# Side-chain substitutions in a nanobody against 3-oxoacyl-[acyl-carrier-protein] reductase

The nanobody covered a patch of helix, loop and strand on bacterial 3-oxoacyl-[acyl-carrier-protein] reductase, an enzyme of fatty acid synthesis. This surface mixed nonpolar and aromatic side chains with charged glutamates and arginines.

Target sequence: MDLALHEKVVIVTGGAKGIGASIARALRDEGAIPVVIDRDEEAAQSLSRELDCHAVVLDLTSAENCRRAVAAAVERYGRVDALVNNAGVNDKVGLEHGGPAEYEASLRRNLLHYYNMAHYAVPYLKGRRGVIINIGSKTAVTGQGGTSGYASAKGAILALTREWAVELLPYGMRVNAVIPAEVMTPLYRQWLETFDDPEKKLRQIVAKIPLGKRMTTAEEIASVVVFLLSDRAGHITGQHIFVDGGYVHLDRALT

Starting nanobody: QVKLQESGGGLVQPGESLTLSCAVSVRVSDLFNMGWYRQAPGKQREMVASINRDGTTFYLDSVKGRFTVSRDNTKNTVKLQMNSLKPEDTAIYYCNALDYRRRKVSDYWGQGTQVTVSS

In silico complex, binder last:
């Protein structure tokens, strides 16, 4: 299946590590041109060398930096064909042990840049029938505990996906969300090694994932993102696509 | 491997017009993007205008409505029409090309042409 992504310029926020890096790699494999936005300079430079792609080192908690990130992509390539919003961190700002300032900061780290990046990118996307993909989280629809900021942000992202899909219809644009649960990344693997028995911890985590009792790979997320960016997904918009091994929707009594 | 040669720079008065031209050693229609950058003394190089393979264009906010980028596939040139010039437009103007082959974006630059707008 040819996805026809050759020469498409795609901004990927949080693109230097984990899921974002896998998306950038998958884009490059399809002949697209990723523009990686990340605050981690070392990771961004390393991925840029690996993929021969442009990296923009900026902290997207600033709206001005969101504007600058979009401007940098346009200045480099003269176009933007798609936006993948992915940056974020489960910063564990909970109800009892968080605070109003920490909660607001969590929204800045996890939500506001989705809007700001899209806002600044739309003028370049609408003339090209551009595509927006929002990377969400199971926490938008499940309770995890101890993470009001992150859960709020991820819930809002589902709503924004629907809202933008409607608003941008006149331009032939599509807007979808990809919703992971537990995704194996190098950082996640390193985190597992901090436990006395990493194999036991992993078994506990994956026992709740119906399909195969394993975590989703970052590459599996990236594959869905790349498909949704393509014209092969031309009648898919406003959707929340769960890539989670059945974590959210399948009855635990059956597994 | 892609060679670019600018022409058309000079000294003009405020409000006047200039046309910059860039001769290109390959078919301009084969290039991913063609553009004009400028560098004023003591400032960093900035993109002024560009045109994609599919004909879509980008302009720096400060030149929108005054500058127009275009290409001539017959003559293998890219032009920058600069109207209503201001002293702030004084800079060396560079032609740039992006070539995309085998999953690599390559940059090519001309030598530059001086544009001076009297104050």
């Amino acid at each position: 299946m040819d996805l026809a992504l050759h020469e498409k310029v795609v901004i990927v926020t949080g693109g230097a590590k984990g899921i974002g890096a896998s998306i950038a790699r998958a884009l490059r494999d399809e002949g697209a041109i990723p523009v990686v936005i990340d605050r981690d300079e070392e990771a961004a430079q390393s991925l840029s060398r690996e993929l021969d792609c442009h990296a923009v080192v900026l902290d997207l908690t600033s709206a001005e930096n969101c504007r600058r990130a979009v401007a940098a992509a346009v200045e480099r390539y003269g176009r933007v064909d798609a936006l993948v919003n992915n940056a974020g961190v489960n910063d564990k700002v909970g109800l009892e042990h968080g605070g109003p300032a920490e909660y607001e900061a969590s929204l800045r780290r996890n939500l506001l840049h989705y809007y700001n990046m899209a806002h600044y990118a739309v003028p370049y996307l609408k003339g090209r029938r551009g595509v927006i993909i929002n990377i969400g989280s199971k926490t938008a629809v499940t309770g995890q505990g101890g993470t009001s900021g992150y859960a709020s942000a991820k819930g809002a992202i589902l709503a924004l996906t629907r809202e933008w899909a409607v608003e941008l219809l006149p331009y032939g644009m599509r807007v979808n969300a990809v919703i992971p649960a537990e995704v194996m990344t190098p950082l996640y693997r390193q985190w597992l090694e901090t436990f006395d028995d990493p194999e036991k911890k992993l078994r506990q985590i994956v026992a709740k994932i119906p399909l195969g009792k394993r975590m989703t790979t970052a590459e599996e997320i990236a594959s869905v993102v790349v498909f949704l960016l393509s014209d092969r997904a031309g009648h898919i918009t406003g959707q929340h696509i769960f890539v989670d091994g059945g974590y959210v929707h399948l009855d635990r009594a059956l597994t | 491997q892609v060679k670019l040669q600018e022409s058309g720079g000079g000294l003009v008065q405020p409000g006047e017009s200039l046309t910059l031209s860039c001769a290109v050693s390959v078919r301009v229609s084969d290039l991913f993007n063609m553009g004009w950058y400028r560098q004023a003394p003591g400032k960093q190089r900035e993109m002024v205008a560009s045109i994609n393979r599919d004909g879509t264009t980008f302009y720096l906010d400060s030149v929108k409505g005054r500058f127009t980028v275009s290409r001539d596939n017959t003559k293998n040139t890219v032009k920058l029409q600069m109207n209503s010039l201001k002293p702030e437009d004084t800079a060396i103007y560079y032609c740039n090309a992006l070539d995309y082959r085998r999953r690599k974006v390559s940059d090519y630059w001309g030598q530059g042409t001086q544009v001076t707008v009297s104050s």

Nothing was tested in a laboratory: all structures and effects on binding were computed predictions. Residues are numbered sequentially along each chain, not by an antibody scheme.

In the starting model, the nanobody's Phe32, Leu98, Tyr100 and Val105 covered the area around target Ile33 and Tyr77. Its Arg53, Asp54 and Asp107 formed salt bridges with target Glu7, Arg128 and Arg76, respectively. These nanobody residues lay in the binding loops, CDR1 to CDR3. Each variant was made from, and compared with, the best design so far, called the parent.

1. Phe58 to Val, in CDR2, was computed to be strongly unfavorable, and the parent was kept. The phenylalanine had rested against target Val74 and Tyr124, whereas the variant could not be placed reliably on the target. A short, branched valine probably could not fill the space the ring had occupied.

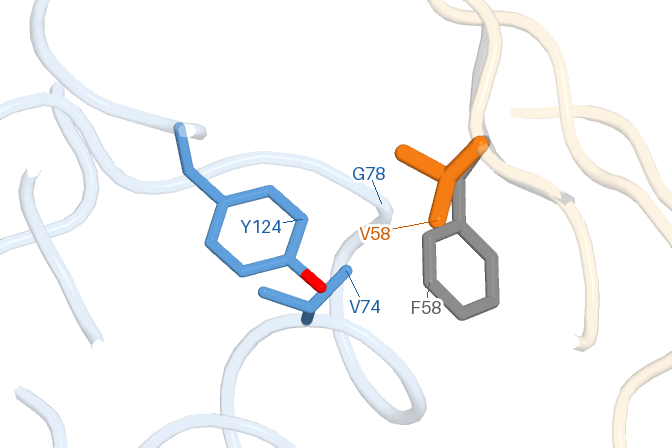
Phe58 to Val, overlaid on the parent's pose, with the old side chain in gray, the new one in orange, and target Val74, Gly78 and Tyr124 in blue. Dashes in these pictures mark polar contacts in a single prediction; the text follows the consensus of the predictions, so the two can differ.

2. Phe32 to Leu in CDR1 and Arg103 to Lys in CDR3 were together computed to be highly unfavorable, and were dropped. Phe32 had touched target Glu7, Ile33, Tyr77 and Arg79, while Arg103 had hydrogen-bonded to the backbone of target Asp29. The variant had no dependable binding position. Loss of the broad aromatic face was a plausible cause, though this pair did not separate the two effects.

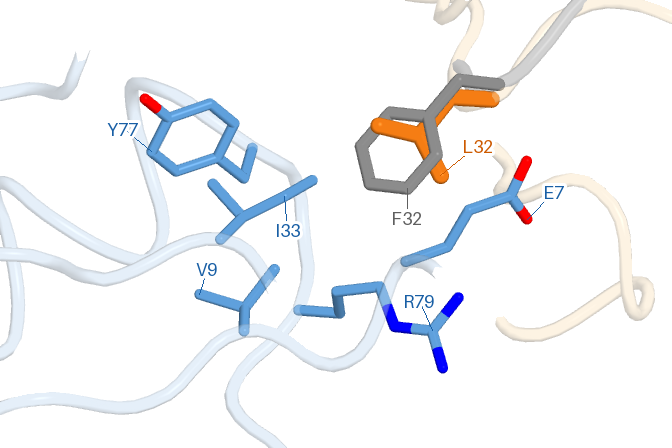
Phe32 to Leu, with target Glu7, Val9, Ile33, Tyr77 and Arg79.

3. A variant combining Arg53 to Gly in CDR2 with Val105 to Leu in CDR3 was computed to be very unfavorable and was set aside. In the parent, Arg53 paired with target Glu7, and Val105 lay against target Tyr77. Glycine cannot form a salt bridge, and leucine needs more room than valine. Either might have explained why the modelled complex became uncertain.

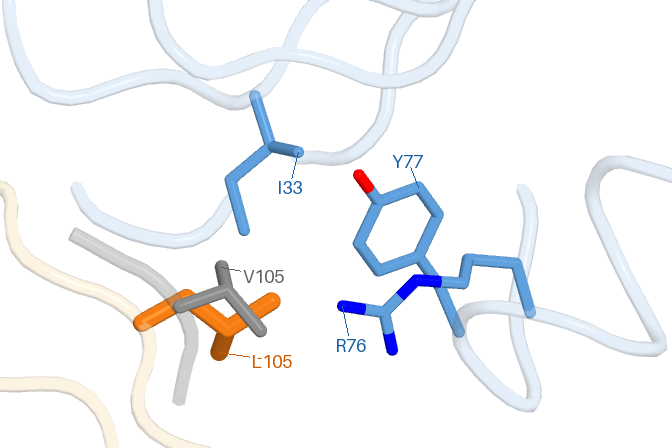
Val105 to Leu, beside target Ile33, Arg76 and Tyr77.

4. Ser29 to Glu in CDR1, with Arg103 to Lys in CDR3, was computed to be favorable, and this variant became the parent. Nanobody position 29 made no consistent target contact before or after. Lys103 kept the hydrogen bond to the backbone of target Asp29, leaned on target Gly31 instead of Asp29, and added a hydrogen bond from its own backbone to target Arg28. That fit may have helped, but neither substitution was tried alone. Because lysine was tolerated here, Phe32 to Leu became the likelier source of the loss in variant 2.

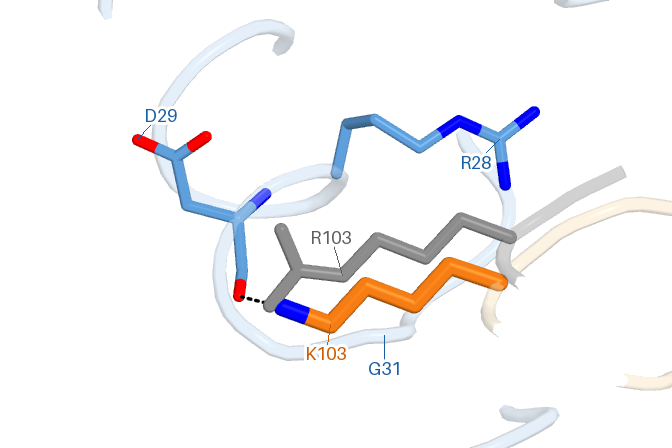
Arg103 to Lys, with target Arg28, Asp29 and Gly31.

5. In CDR1, Asn33 to Thr was computed to be sharply unfavorable, so asparagine stayed. It had only grazed target Tyr77 and Gly78, yet the variant had no reliable placement. Such light contacts did not explain the loss; the asparagine may have supported the shape of its loop.

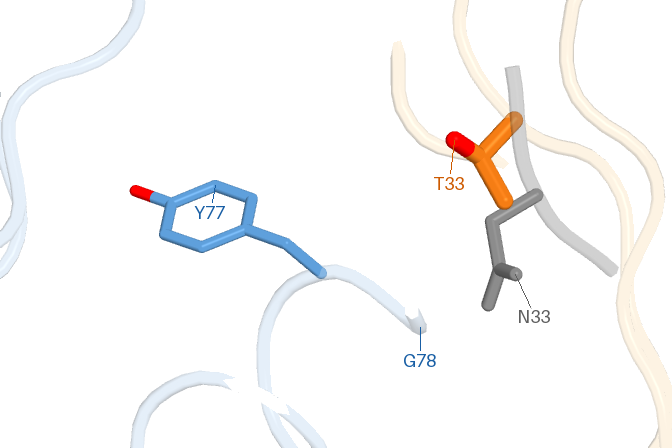
Asn33 to Thr, near target Tyr77 and Gly78.

6. The CDR2 substitutions Ser50 to Asp and Phe58 to Tyr were jointly computed to be strongly unfavorable and were discarded. Ser50 had just brushed target Gly78, and Phe58 had sat against target Val74, Glu75 and Tyr124. No trustworthy complex emerged. Both substitutions added polar groups, which can be costly to shield from water without a partner, and either could have been responsible.

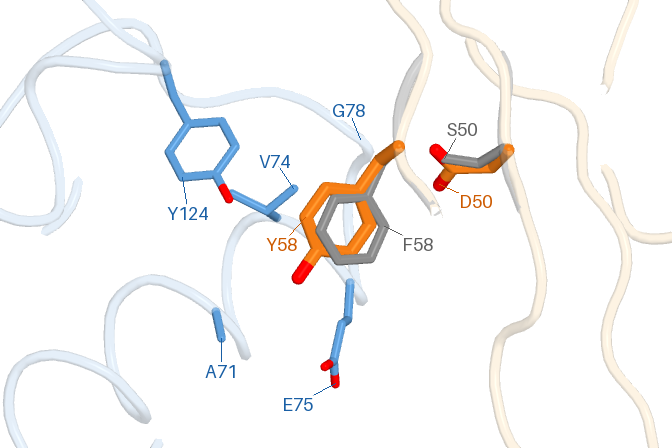
Ser50 to Asp and Phe58 to Tyr, overlaid on the parent's pose, with target Ala71, Val74, Glu75, Gly78 and Tyr124.

7. Pairing Phe58 to Tyr in CDR2 with Val105 to Ser in CDR3 was computed to be highly unfavorable, leaving the parent unchanged. Of the phenylalanine's target partners, Tyr58 kept only Val74. Ser105 exchanged the valine's contacts with target Ile33 and Tyr77 for hydrogen bonds to target Asp52. Nanobody Tyr100 gained contact with target Tyr77 but lost its bond to the target Gly31 backbone, and nanobody Lys103 let go of target Asp29 and Gly31. The new hydrogen bonds apparently did not repay what was lost.

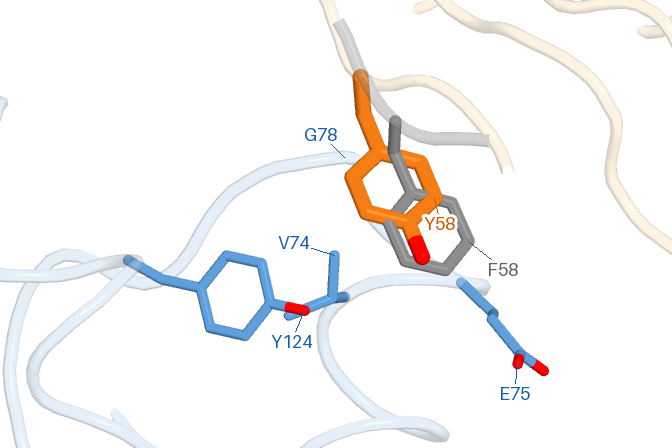
Phe58 to Tyr, with target Val74, Glu75, Gly78 and Tyr124.

8. Asn52 to Leu and Asp54 to His, made together in CDR2, were computed to be unfavorable by a wide margin and were not kept. Asn52 had lain against target Arg79, and Asp54 had formed a salt bridge with target Arg128. The variant's position was uncertain. Removing a polar amide and a negative charge probably made this loop a poorer match for the arginines.

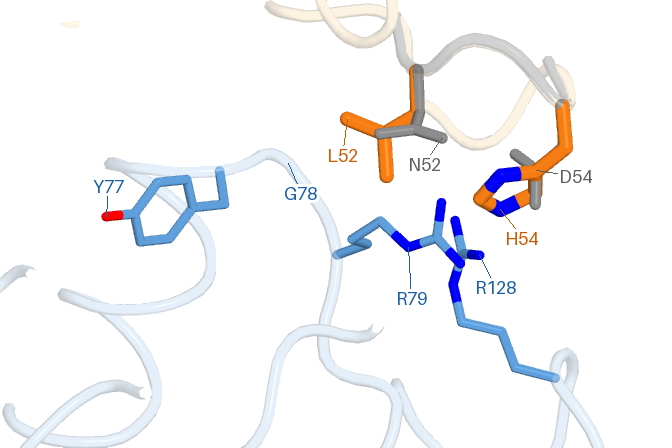
Asn52 to Leu and Asp54 to His, overlaid on the parent's pose, with target Tyr77, Gly78, Arg79 and Arg128.

9. The combination of Arg53 to Gln in CDR2 and Asp107 to Phe in CDR3 was computed to be very unfavorable, and the parent stood. The original side chains had formed salt bridges with target Glu7 and Arg76, respectively. Their neutral replacements could not, which may be why no convincing complex was found, although the share of each remained unknown.

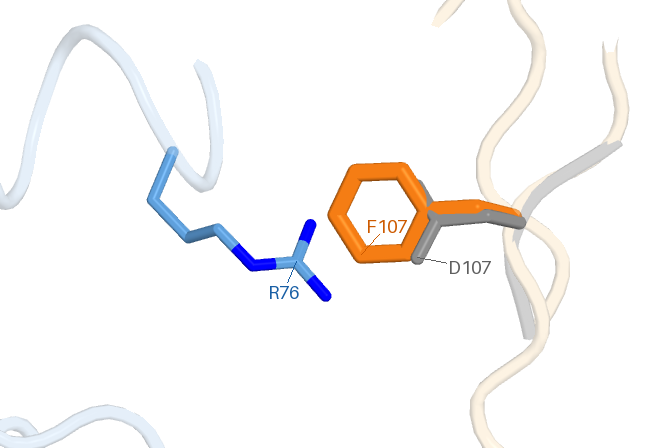
Asp107 to Phe, overlaid on the parent's pose, beside target Arg76.

10. Phe58 to Leu in CDR2, together with Tyr100 to Phe in CDR3, was computed to be strongly unfavorable and was dropped. Leu58 touched target Gly78 and Tyr124 but no longer Val74 or Glu75. Phe100 stayed against target Glu7 and Ile33 but lost target His6 and, lacking a hydroxyl, the hydrogen bond to the target Gly31 backbone. Nanobody Asn52 gained a bond to the target Gly78 backbone, which seemingly could not offset the losses at one or both sites.

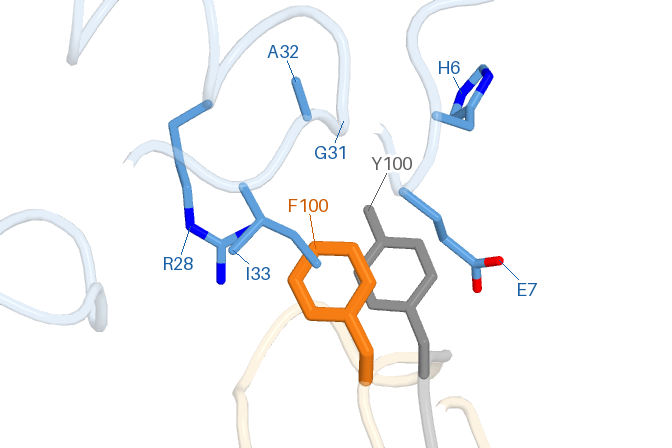
Tyr100 to Phe, with target His6, Glu7, Arg28, Gly31 and Ile33.

11. On its own, Phe32 to Gly in CDR1 was computed to be highly unfavorable, so phenylalanine remained. The substitution removed the ring that had spanned target Glu7, Ile33, Tyr77 and Arg79, and the variant found no dependable position. Glycine probably left a gap and may also have loosened the loop.

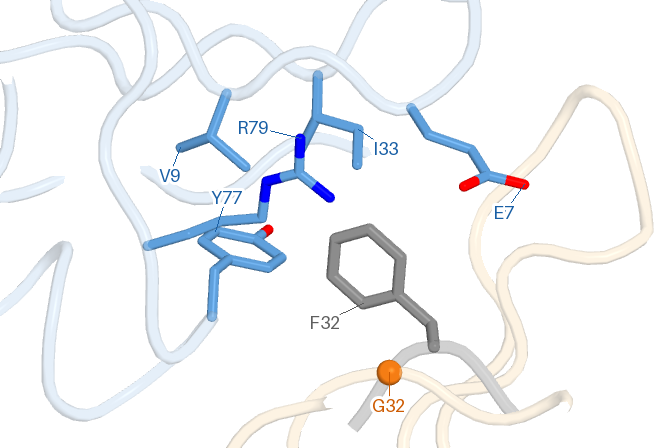
Phe32 to Gly, with target Glu7, Val9, Ile33, Tyr77 and Arg79.

12. The CDR3 substitution Leu98 to Val was computed to be sharply unfavorable and was discarded. Leucine had pressed against target Tyr77, while the variant's contacts could not be assigned reliably. Valine is also nonpolar, so the loss suggested that reach or shape mattered here.

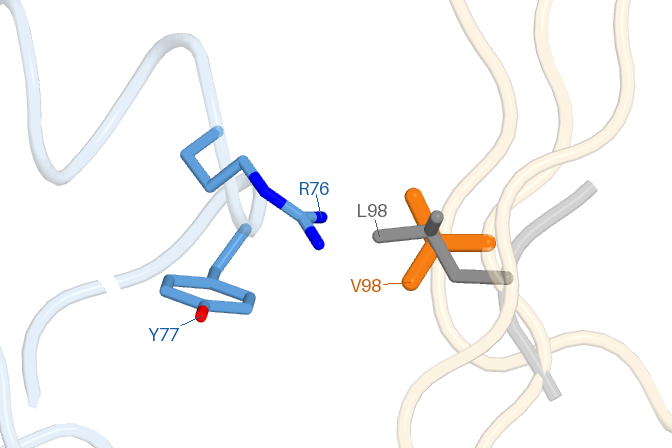
Leu98 to Val, beside target Arg76 and Tyr77.

13. Asp99 to Arg, in CDR3, was computed to be favorable, giving a new parent. Neither side chain made a lasting contact with the target, so the contacts did not explain the gain. The charge reversal may have acted through loop conformation or longer-range electrostatics.

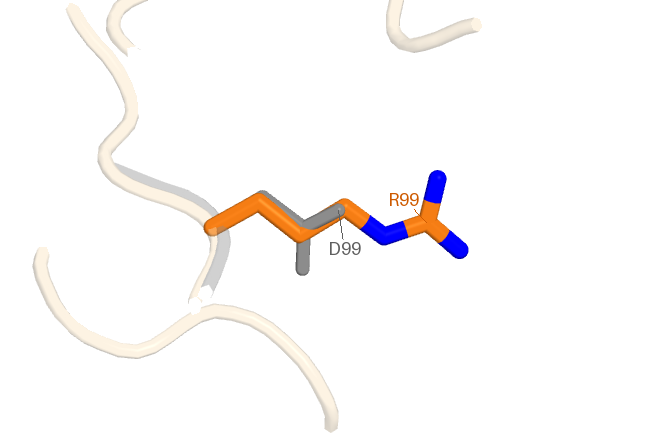
Asp99 to Arg, with no target residue close enough to be drawn.

14. Changing Tyr100 to Glu in CDR3 was computed to be strongly unfavorable, and the parent was retained. The tyrosine had rested on target His6, Glu7 and Ile33 and hydrogen-bonded to His6 and the target Gly31 backbone. Glutamate instead put a negative charge near target Glu7. Nanobody Lys103 shifted its packing from target His6 and Gly31 to Arg28 and Asp29, and nanobody Lys104 met target Asp52. Charge repulsion and loss of the ring probably both contributed.

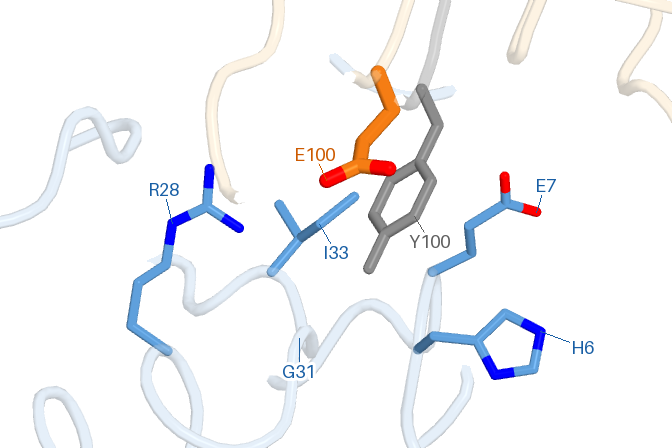
Tyr100 to Glu, with target His6, Glu7, Arg28, Gly31 and Ile33.

The best design was variant 13, carrying Ser29 to Glu, Asp99 to Arg and Arg103 to Lys. Together these were computed to be strongly favorable relative to the start, and the interface was predicted with confidence.

Final nanobody: QVKLQESGGGLVQPGESLTLSCAVSVRVEDLFNMGWYRQAPGKQREMVASINRDGTTFYLDSVKGRFTVSRDNTKNTVKLQMNSLKPEDTAIYYCNALRYRRKKVSDYWGQGTQVTVSS

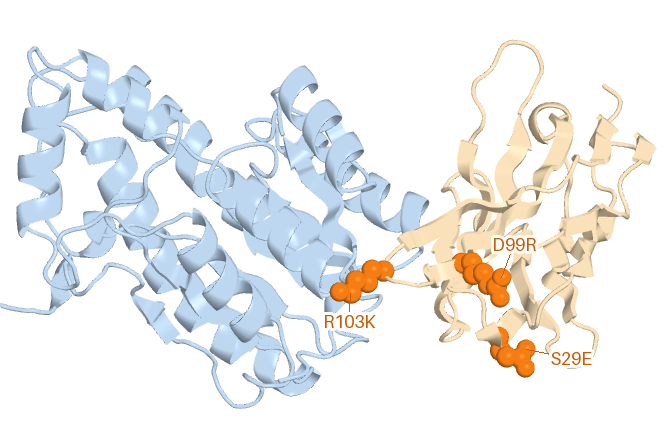
The whole final complex, with the target in pale blue, the nanobody in pale orange, and the side chains that differ from the start as orange spheres.

For this target, the predictions favored an aromatic and nonpolar core on the binder: Phe32 against target Ile33 and Tyr77, Phe58 against target Val74 and Tyr124, and Leu98 and Val105 around target Tyr77. Binder position 100 was best served by tyrosine, which offered both a ring and a hydrogen-bonding hydroxyl. Around that core, they favored complementary charges, with binder Arg53, Asp54 and Asp107 facing target Glu7, Arg128 and Arg76, though these positions, like Val105, were only changed in paired substitutions.

The predicted gains left all of this intact. They came with binder Lys103 along the target backbone at Arg28 and Asp29, and with binder Glu29 and Arg99 outside steady contact. The predictions argued against shrinking the binder's core side chains or making them more polar, replacing its Asn33 with threonine, removing its salt bridges, or placing an acid beside target Glu7.